L-rhamnose mutarotase is an enzyme that interconverts the α and β forms of the sugar rhamnose. The site considered here combines its tryptophan-rich N-terminal loop and the following strand with nearby loops and a helix near the C-terminus.

The target sequence is: MWEWPRVSKSIAQVLDLQNDPEIIAKYEEYHRNVWPEVIDALKGIGIERMEIFRIGNHLFMYCTVPDNFDPRLDFQSYTSSKRAEEWNDLMSTFQQKVPEAEESDWWTPMSLAFDSKWFE

The starting design is a 67-residue minibinder: DEMIRQMIAGYKALYLRLFRMAEKARQRSRAFPGTREGNEADRLYKMHLKMMGQARAAAEALERMLQ

Computed backbone of the complex, before any changes:
Amino acid sequence: MWEWPRVSKSIAQVLDLQNDPEIIAKYEEYHRNVWPEVIDALKGIGIERMEIFRIGNHLFMYCTVPDNFDPRLDFQSYTSSKRAEEWNDLMSTFQQKVPEAEESDWWTPMSLAFDSKWFE
Amino acid sequence: DEMIRQMIAGYKALYLRLFRMAEKARQRSRAFPGTREGNEADRLYKMHLKMMGQARAAAEALERMLQ
């Protein structure tokens, strides 16, 4: 089957968990059994892959998305699902902004500092 | 119908060439943000994206003729 290749980009964002071992454990337990509606919502807004890494109470989200993806606009479509909104509300009880966050941020965007492909 | 299939294959091949050129231009634009070189690479990237869309539209129109 033929598929039309598309140019993709990476998005990196950070967020903290409340620094409580029970909260961290619950957060991780939820992500080992994510609600199907959350996966459907991520696919629906064009997320090609999402990974979340943790060290201590610090989270790092790394996504592959279409090159025209705009996190400020496209994540609005995610929250239009009732079940996806319930997930976000639940997750927000485990989470807190990083010190670097601006007033409007929850997940805080990171700048791309280096890509080895720039020199290939 | 065979001629139409050959034309479709040609547009797909063109799309792939444009895609590789778009990828290269995007890498250069991101490497040199805010510079003359980076801005020209960004312009080339957008141009190749537009041409990819045209090639795909042509292939899809031809595919509809086969249905």
């Amino acid at each position: 089957m033929w598929e039309w290749p598309r140019v993709s980009k990476s998005i990196a964002q950070v967020l903290d968990l409340q620094n409580d071992p029970e909260i961290i454990a619950k957060y991780e337990e939820y992500h080992r059994n994510v609600w199907p509606e959350v996966i459907d919502a991520l696919k629906g807004i064009g997320i090609e892959r999402m990974e979340i890494f943790r060290i201590g109470n610090h989270l790092f989200m790394y996504c592959t998305v279409p090159d025209n993806f705009d996190p400020r606009l496209d994540f609005q479509s995610y929250t239009s699902s009732k079940r996806a909104e319930e997930w976000n509300d639940l997750m927000s009880t485990f989470q807190q902004k990083v010190p670097e966050a601006e007033e409007s941020d929850w997940w805080t965007p990171m700048s791309l500092a280096f890509d080895s492909k720039w020199f290939e | 119908d065979e001629m139409i299939r050959q034309m479709i294959a040609g547009y797909k091949a063109l799309y792939l060439r444009l895609f590789r050129m778009a990828e290269k231009a995007r890498q250069r634009s991101r490497a040199f943000p805010g510079t003359r070189e980076g801005n020209e690479a960004d312009r080339l990237y957008k141009m190749h994206l537009k041409m990819m869309g045209q090639a795909r539209a042509a292939a899809e129109a031809l595919e509809r003729m086969l249905q």

The binder's first helix lays Lys12, Tyr15, Leu16 and Phe19 along the target's loop from Trp2 to Val7, while its second helix meets target Trp4, Val7 and Asp67. All structures and outcomes below are a model's predictions, plausible but untested by experiment.

Is Ala31→Arg, where the first helix rests against target Trp118, predicted to strengthen binding? Yes, this mutant appears to bind more strongly and becomes the working design. The arginine lies against target Trp118 and Phe119 and hydrogen-bonds to the Trp118 backbone, while binder Arg30 gains contact with target Leu112. Longer reach and a polar tip probably both help.

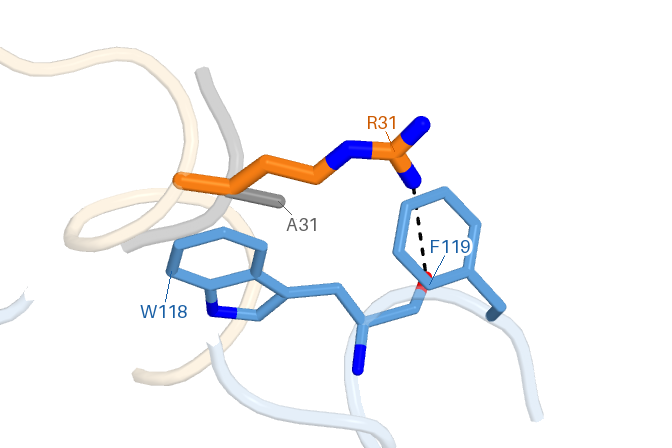
Ala31→Arg beside target Trp118 and Phe119, with the old side chain gray, the new one orange and target residues blue. Throughout, dashed lines are the polar contacts of just the one model drawn; the text goes by what most predictions agree on, which may be fewer bonds.

Might Arg56→Gln, at a second-helix contact with target Trp4, weaken binding? No, predicted binding is similar, and Arg56 stays. Glutamine also leans on the ring, suggesting that this contact needs no positive charge.

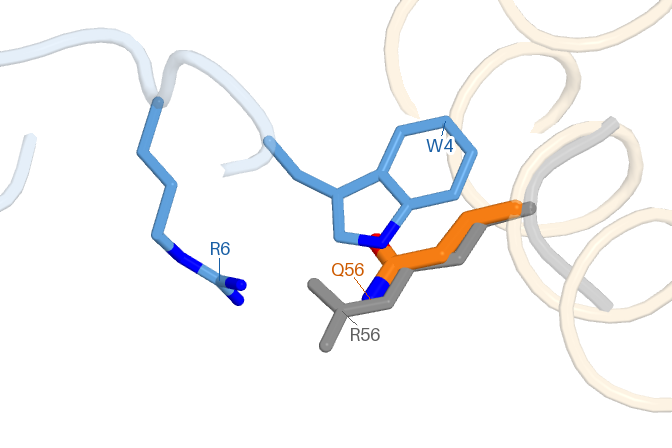
Arg56→Gln with target Trp4 and Arg6.

Binder Arg26, on the first helix, forms a salt bridge with target Asp67 and sits near target Lys9. Does Arg26→Gln keep, gain or lose binding? A gain is predicted, and the substitution is kept. Glutamine only grazes target Val7, Ser8, Lys9 and Asp67, so relief from repulsion by Lys9 may outweigh the lost salt bridge.

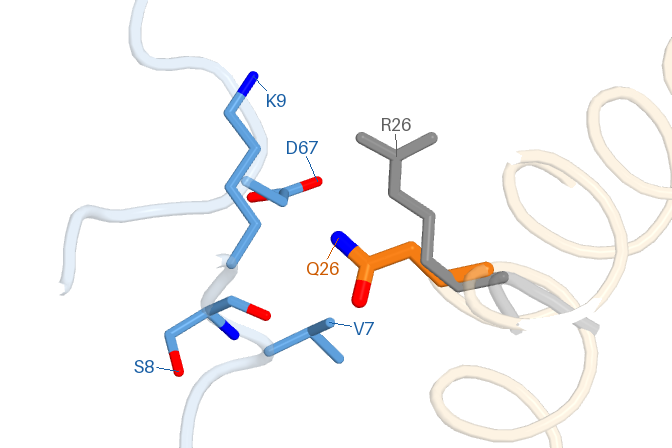
Arg26→Gln with target Val7, Ser8, Lys9 and Asp67.

With Gln26 in the binder, is Arg56→Gln at the target Trp4 contact enhancing, neutral or detrimental? Its modelled effect is neutral, so it is not adopted. The ring contact persists, and binder Glu60 adds a hydrogen bond to Trp4 without evident benefit.

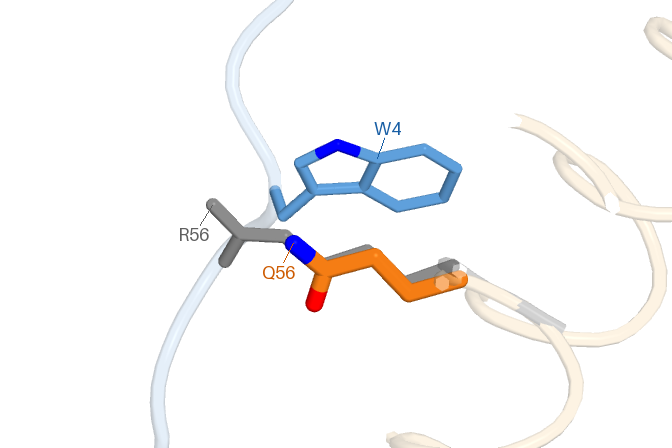
Arg56→Gln beside target Trp4.

How does Ala59→Leu look, at another second-helix position touching target Trp4? Very poor: predicted binding falls sharply, and alanine stays. Leucine still meets Trp4, but binder Lys12 no longer does. The extra bulk probably disturbs how the ring sits between the helices.

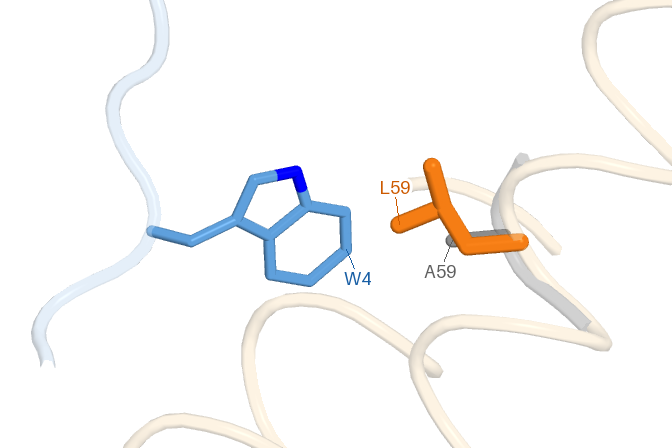
Ala59→Leu beside target Trp4.

Binder Gln26 only brushes target Val7, Ser8, Lys9 and Asp67. Is the Gln26→Met mutant predicted to bind more strongly? No, it appears comparable, and glutamine remains. Methionine settles against Val7 and Lys9, and binder Glu23 reaches Val7. A flexible, uncharged side chain seems acceptable here, though the added packing brings no clear advantage.

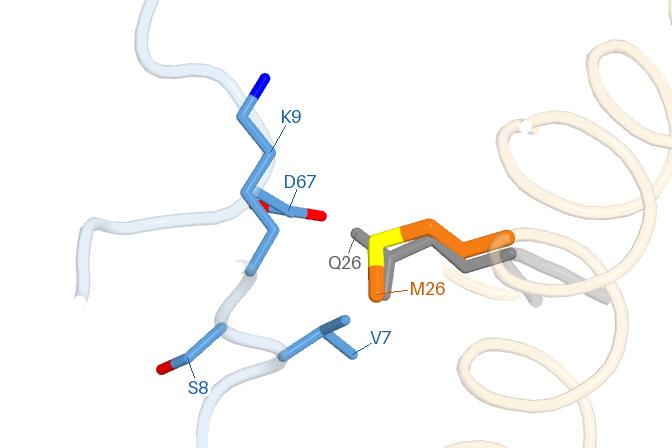
Gln26→Met with target Val7, Ser8, Lys9 and Asp67.

Might Arg56→Asp, replacing the arginine against target Trp4, weaken binding? Yes, far poorer binding is expected, and the mutant is dropped. The model cannot place this binder reliably, so there are no contacts to explain the loss. Since glutamine is tolerated, aspartate's short reach, negative charge or poor fit in helices may be responsible.

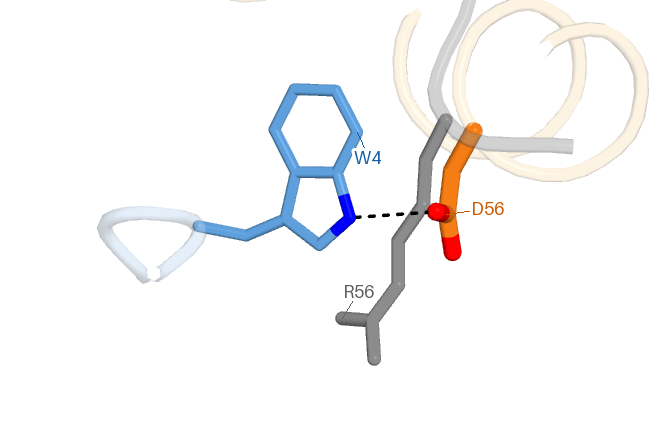
Arg56→Asp with target Trp4.

On the second helix, Tyr45 touches target Val7 and Asp67 and hydrogen-bonds to the latter. Should Tyr45→Leu keep, gain or lose binding? It is predicted to gain, and joins the working design. Leucine hardly reaches Asp67, but binder Leu49 now rests on Val7. Removing the ring may let the helix make a better hydrophobic fit.

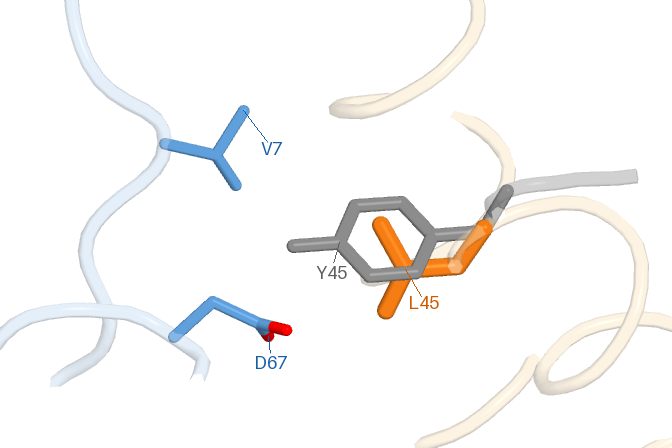
Tyr45→Leu with target Val7 and Asp67.

Binder Arg31 contacts target Trp118 and Phe119 and bonds to the Trp118 backbone. Is Arg31→Phe enhancing, neutral or detrimental? It is detrimental to predicted affinity and is set aside. Phenylalanine keeps only the packing against Trp118, so losing the hydrogen bond, the Phe119 contact or both is the likely cost.

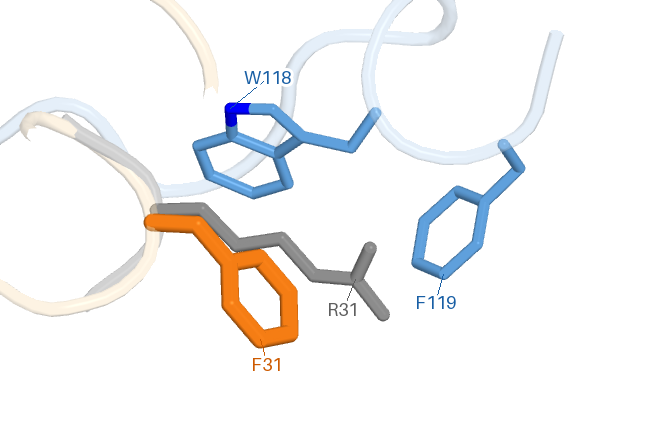
Arg31→Phe with target Trp118 and Phe119.

First-helix Arg30 hydrogen-bonds to the backbone of target Ser10 and lies against target Leu112. How does Arg30→Trp look? Computed binding deteriorates greatly, so arginine stays. Tryptophan touches target Lys9 and Leu112 but loses the backbone bond, and its rigid ring may fit awkwardly beside the strand.

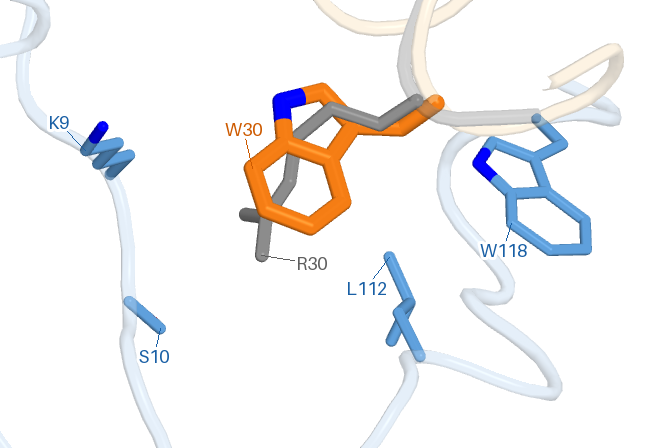
Arg30→Trp with target Lys9, Ser10, Leu112 and Trp118.

Is Lys12→Trp, at a first-helix residue touching target Trp2 and Trp4, predicted to tighten binding? No, the mutant appears to bind far more weakly and is discarded. The new ring meets only Trp4, and binder Leu16 also loses Trp2. Lysine's slender chain seems to accommodate both target rings in a way that a bulky aromatic does not.

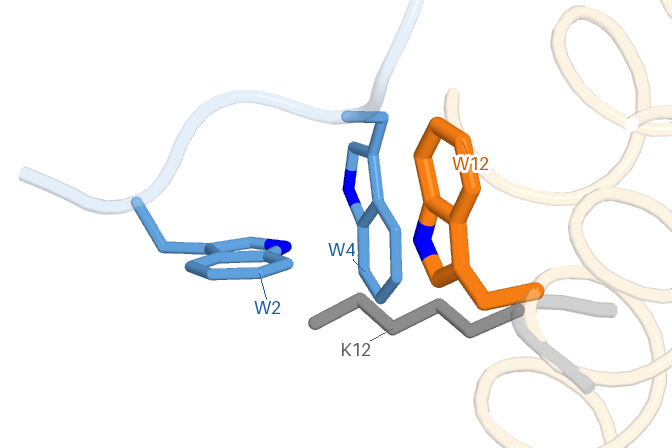
Lys12→Trp with target Trp2 and Trp4.

Now that the binder carries Leu45, might Arg56→Gln at the target Trp4 contact weaken binding? No, similar binding is expected, and the working design is unchanged. Glutamine again preserves the contact, and the hydrogen bond from binder Glu60 to Trp4 again seems to bring no net gain.

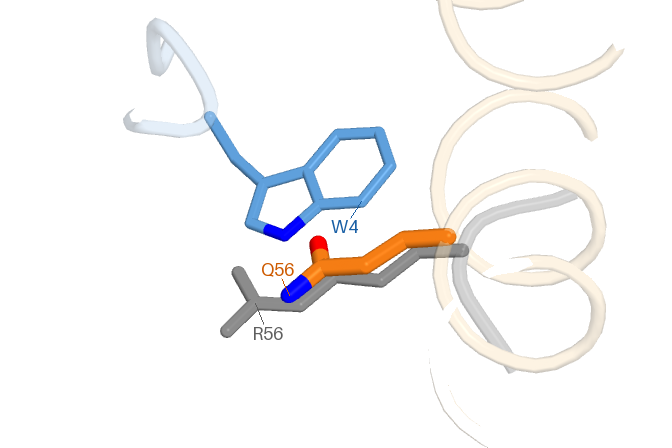
Arg56→Gln next to target Trp4.

Does Arg30→Val, replacing the arginine that spans target Ser10 and Leu112, keep, gain or lose binding? A loss is predicted, so Arg30 is retained. Valine keeps the Leu112 contact but cannot bond to Ser10, and the backbone of binder Gln27 loses a hydrogen bond to target Trp118. Hydrophobic contact alone appears insufficient here.

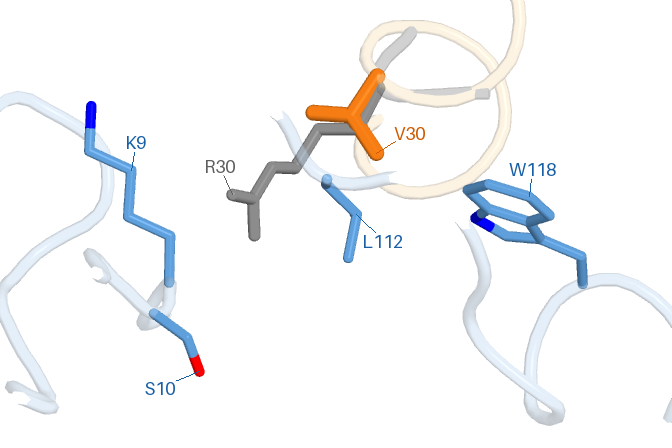
Arg30→Val with target Lys9, Ser10, Leu112 and Trp118.

Is Arg31→Trp helpful, neutral or harmful where arginine touches target Trp118 and Phe119 and bonds to the backbone? It harms modelled binding and is not kept. Tryptophan touches both aromatic residues but lacks the bond to Trp118, which points to that bond as an important part of arginine's contribution.

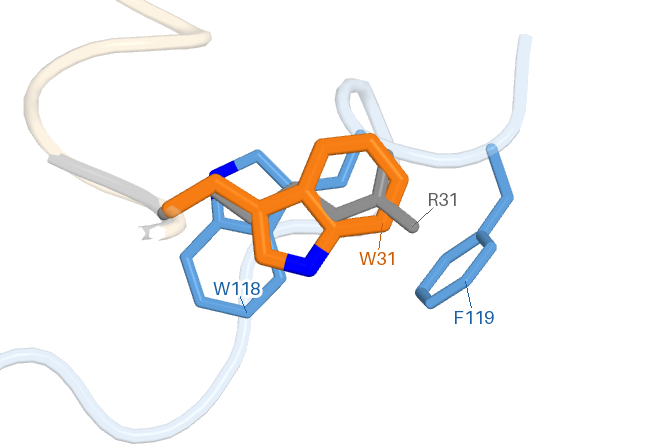
Arg31→Trp with target Trp118 and Phe119.

In the current working design, Gln26 hydrogen-bonds to target Asp67 and the backbone of target Ser8. How does the reversal Gln26→Arg look? Predicted binding is far worse, and glutamine stays. Arginine restores the Asp67 salt bridge, while binder Gln27 meets target Lys117 and binder Arg30 gains a bond to target Ser10. These apparently cannot offset losing the Ser8 bond and placing positive charge beside target Lys9.

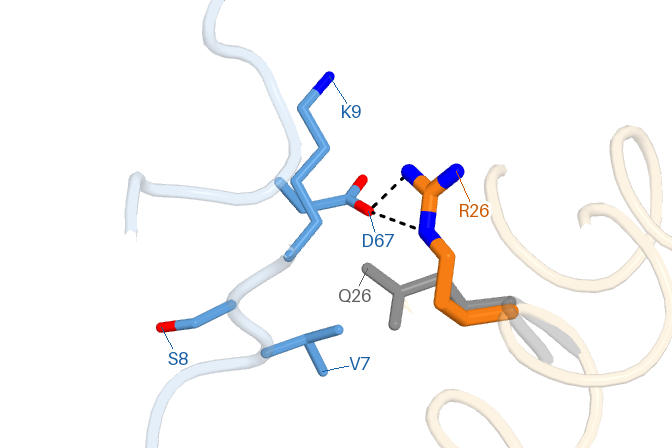
Gln26→Arg with target Val7, Ser8, Lys9 and Asp67.

Is Gln26→Thr, replacing that same link to target Ser8 and Asp67, predicted to strengthen binding? No, binding appears weaker, and the substitution is dropped. Threonine merely skims target Val7. It is uncharged, but probably too short for either glutamine's hydrogen bonds or methionine's packing.

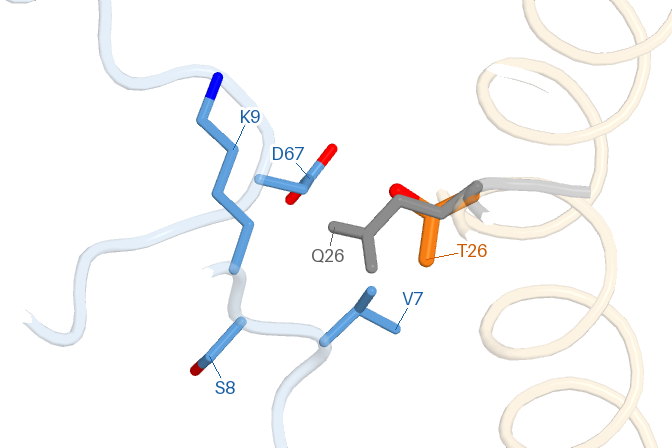
Gln26→Thr with target Val7, Ser8, Lys9 and Asp67.

Might Arg31→Ala, restoring the starting residue where arginine engages target Trp118 and Phe119, weaken binding? Yes, poorer binding is expected, and Arg31 remains. Alanine touches Trp118 but loses the backbone bond and Phe119, suggesting that arginine's reach still matters alongside the later substitutions.

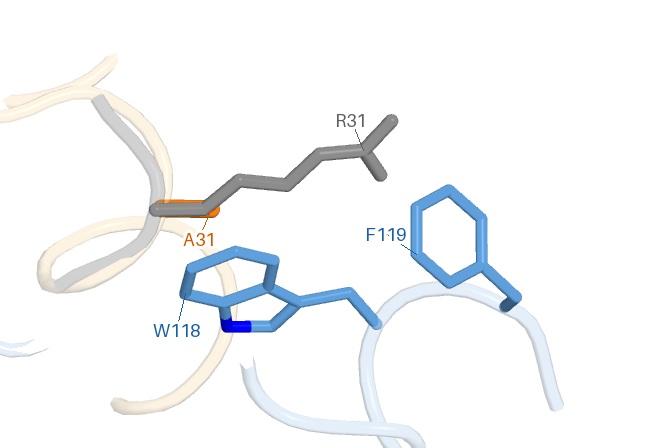
Arg31→Ala with target Trp118 and Phe119.

First-helix Ala22 makes only glancing contact with target Val7. Does Ala22→Ser keep, gain or lose binding? It is expected to keep it, and alanine is left in place. Serine is just as peripheral, which may explain the tolerance, and a new contact between binder Gln27 and target Lys117 makes no evident difference.

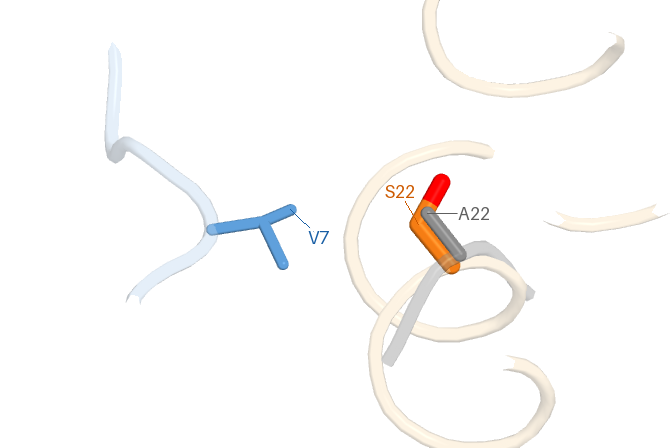
Ala22→Ser beside target Val7.

The best design in the series carries Arg26→Gln/Ala31→Arg/Tyr45→Leu. It is predicted to bind far better than the starting design, and its interface is modelled with confidence.

Its sequence is: DEMIRQMIAGYKALYLRLFRMAEKAQQRSRRFPGTREGNEADRLLKMHLKMMGQARAAAEALERMLQ

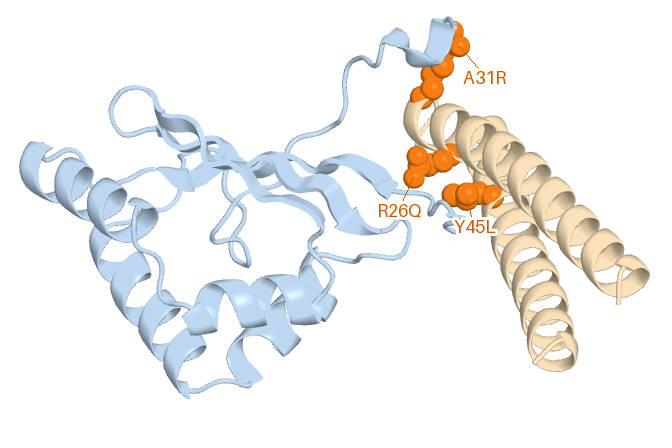
The whole final complex, with the target pale blue, the binder pale orange and the side chains that differ from the start as orange spheres.

The predictions favor a binder that fits closely around the target's N-terminal loop. Binder Tyr15, Leu16 and Phe19 supply hydrophobic contacts there, and Tyr15 bonds to the backbone of target Pro5, although none of the three is varied. Around target Trp2 and Trp4, slender Lys12 and small Ala59 are strongly preferred to the bulkier replacements tried. Binder position 56 accepts arginine or glutamine, but not aspartate. Leucine is favored over tyrosine at position 45, with binder Leu49 covering target Val7.

Farther along the first helix, the predictions favor side chains long enough to reach the target's backbone: Gln26 to target Ser8, Arg30 to target Ser10 and Arg31 to target Trp118. Position 26 does best when flexible and uncharged, with methionine comparable to glutamine in the one background tested. The changes to avoid for predicted affinity are positive charge or a short side chain at 26, extra bulk around the target's N-terminal tryptophans, and hydrophobic replacements at 30 or 31 that give up a backbone hydrogen bond.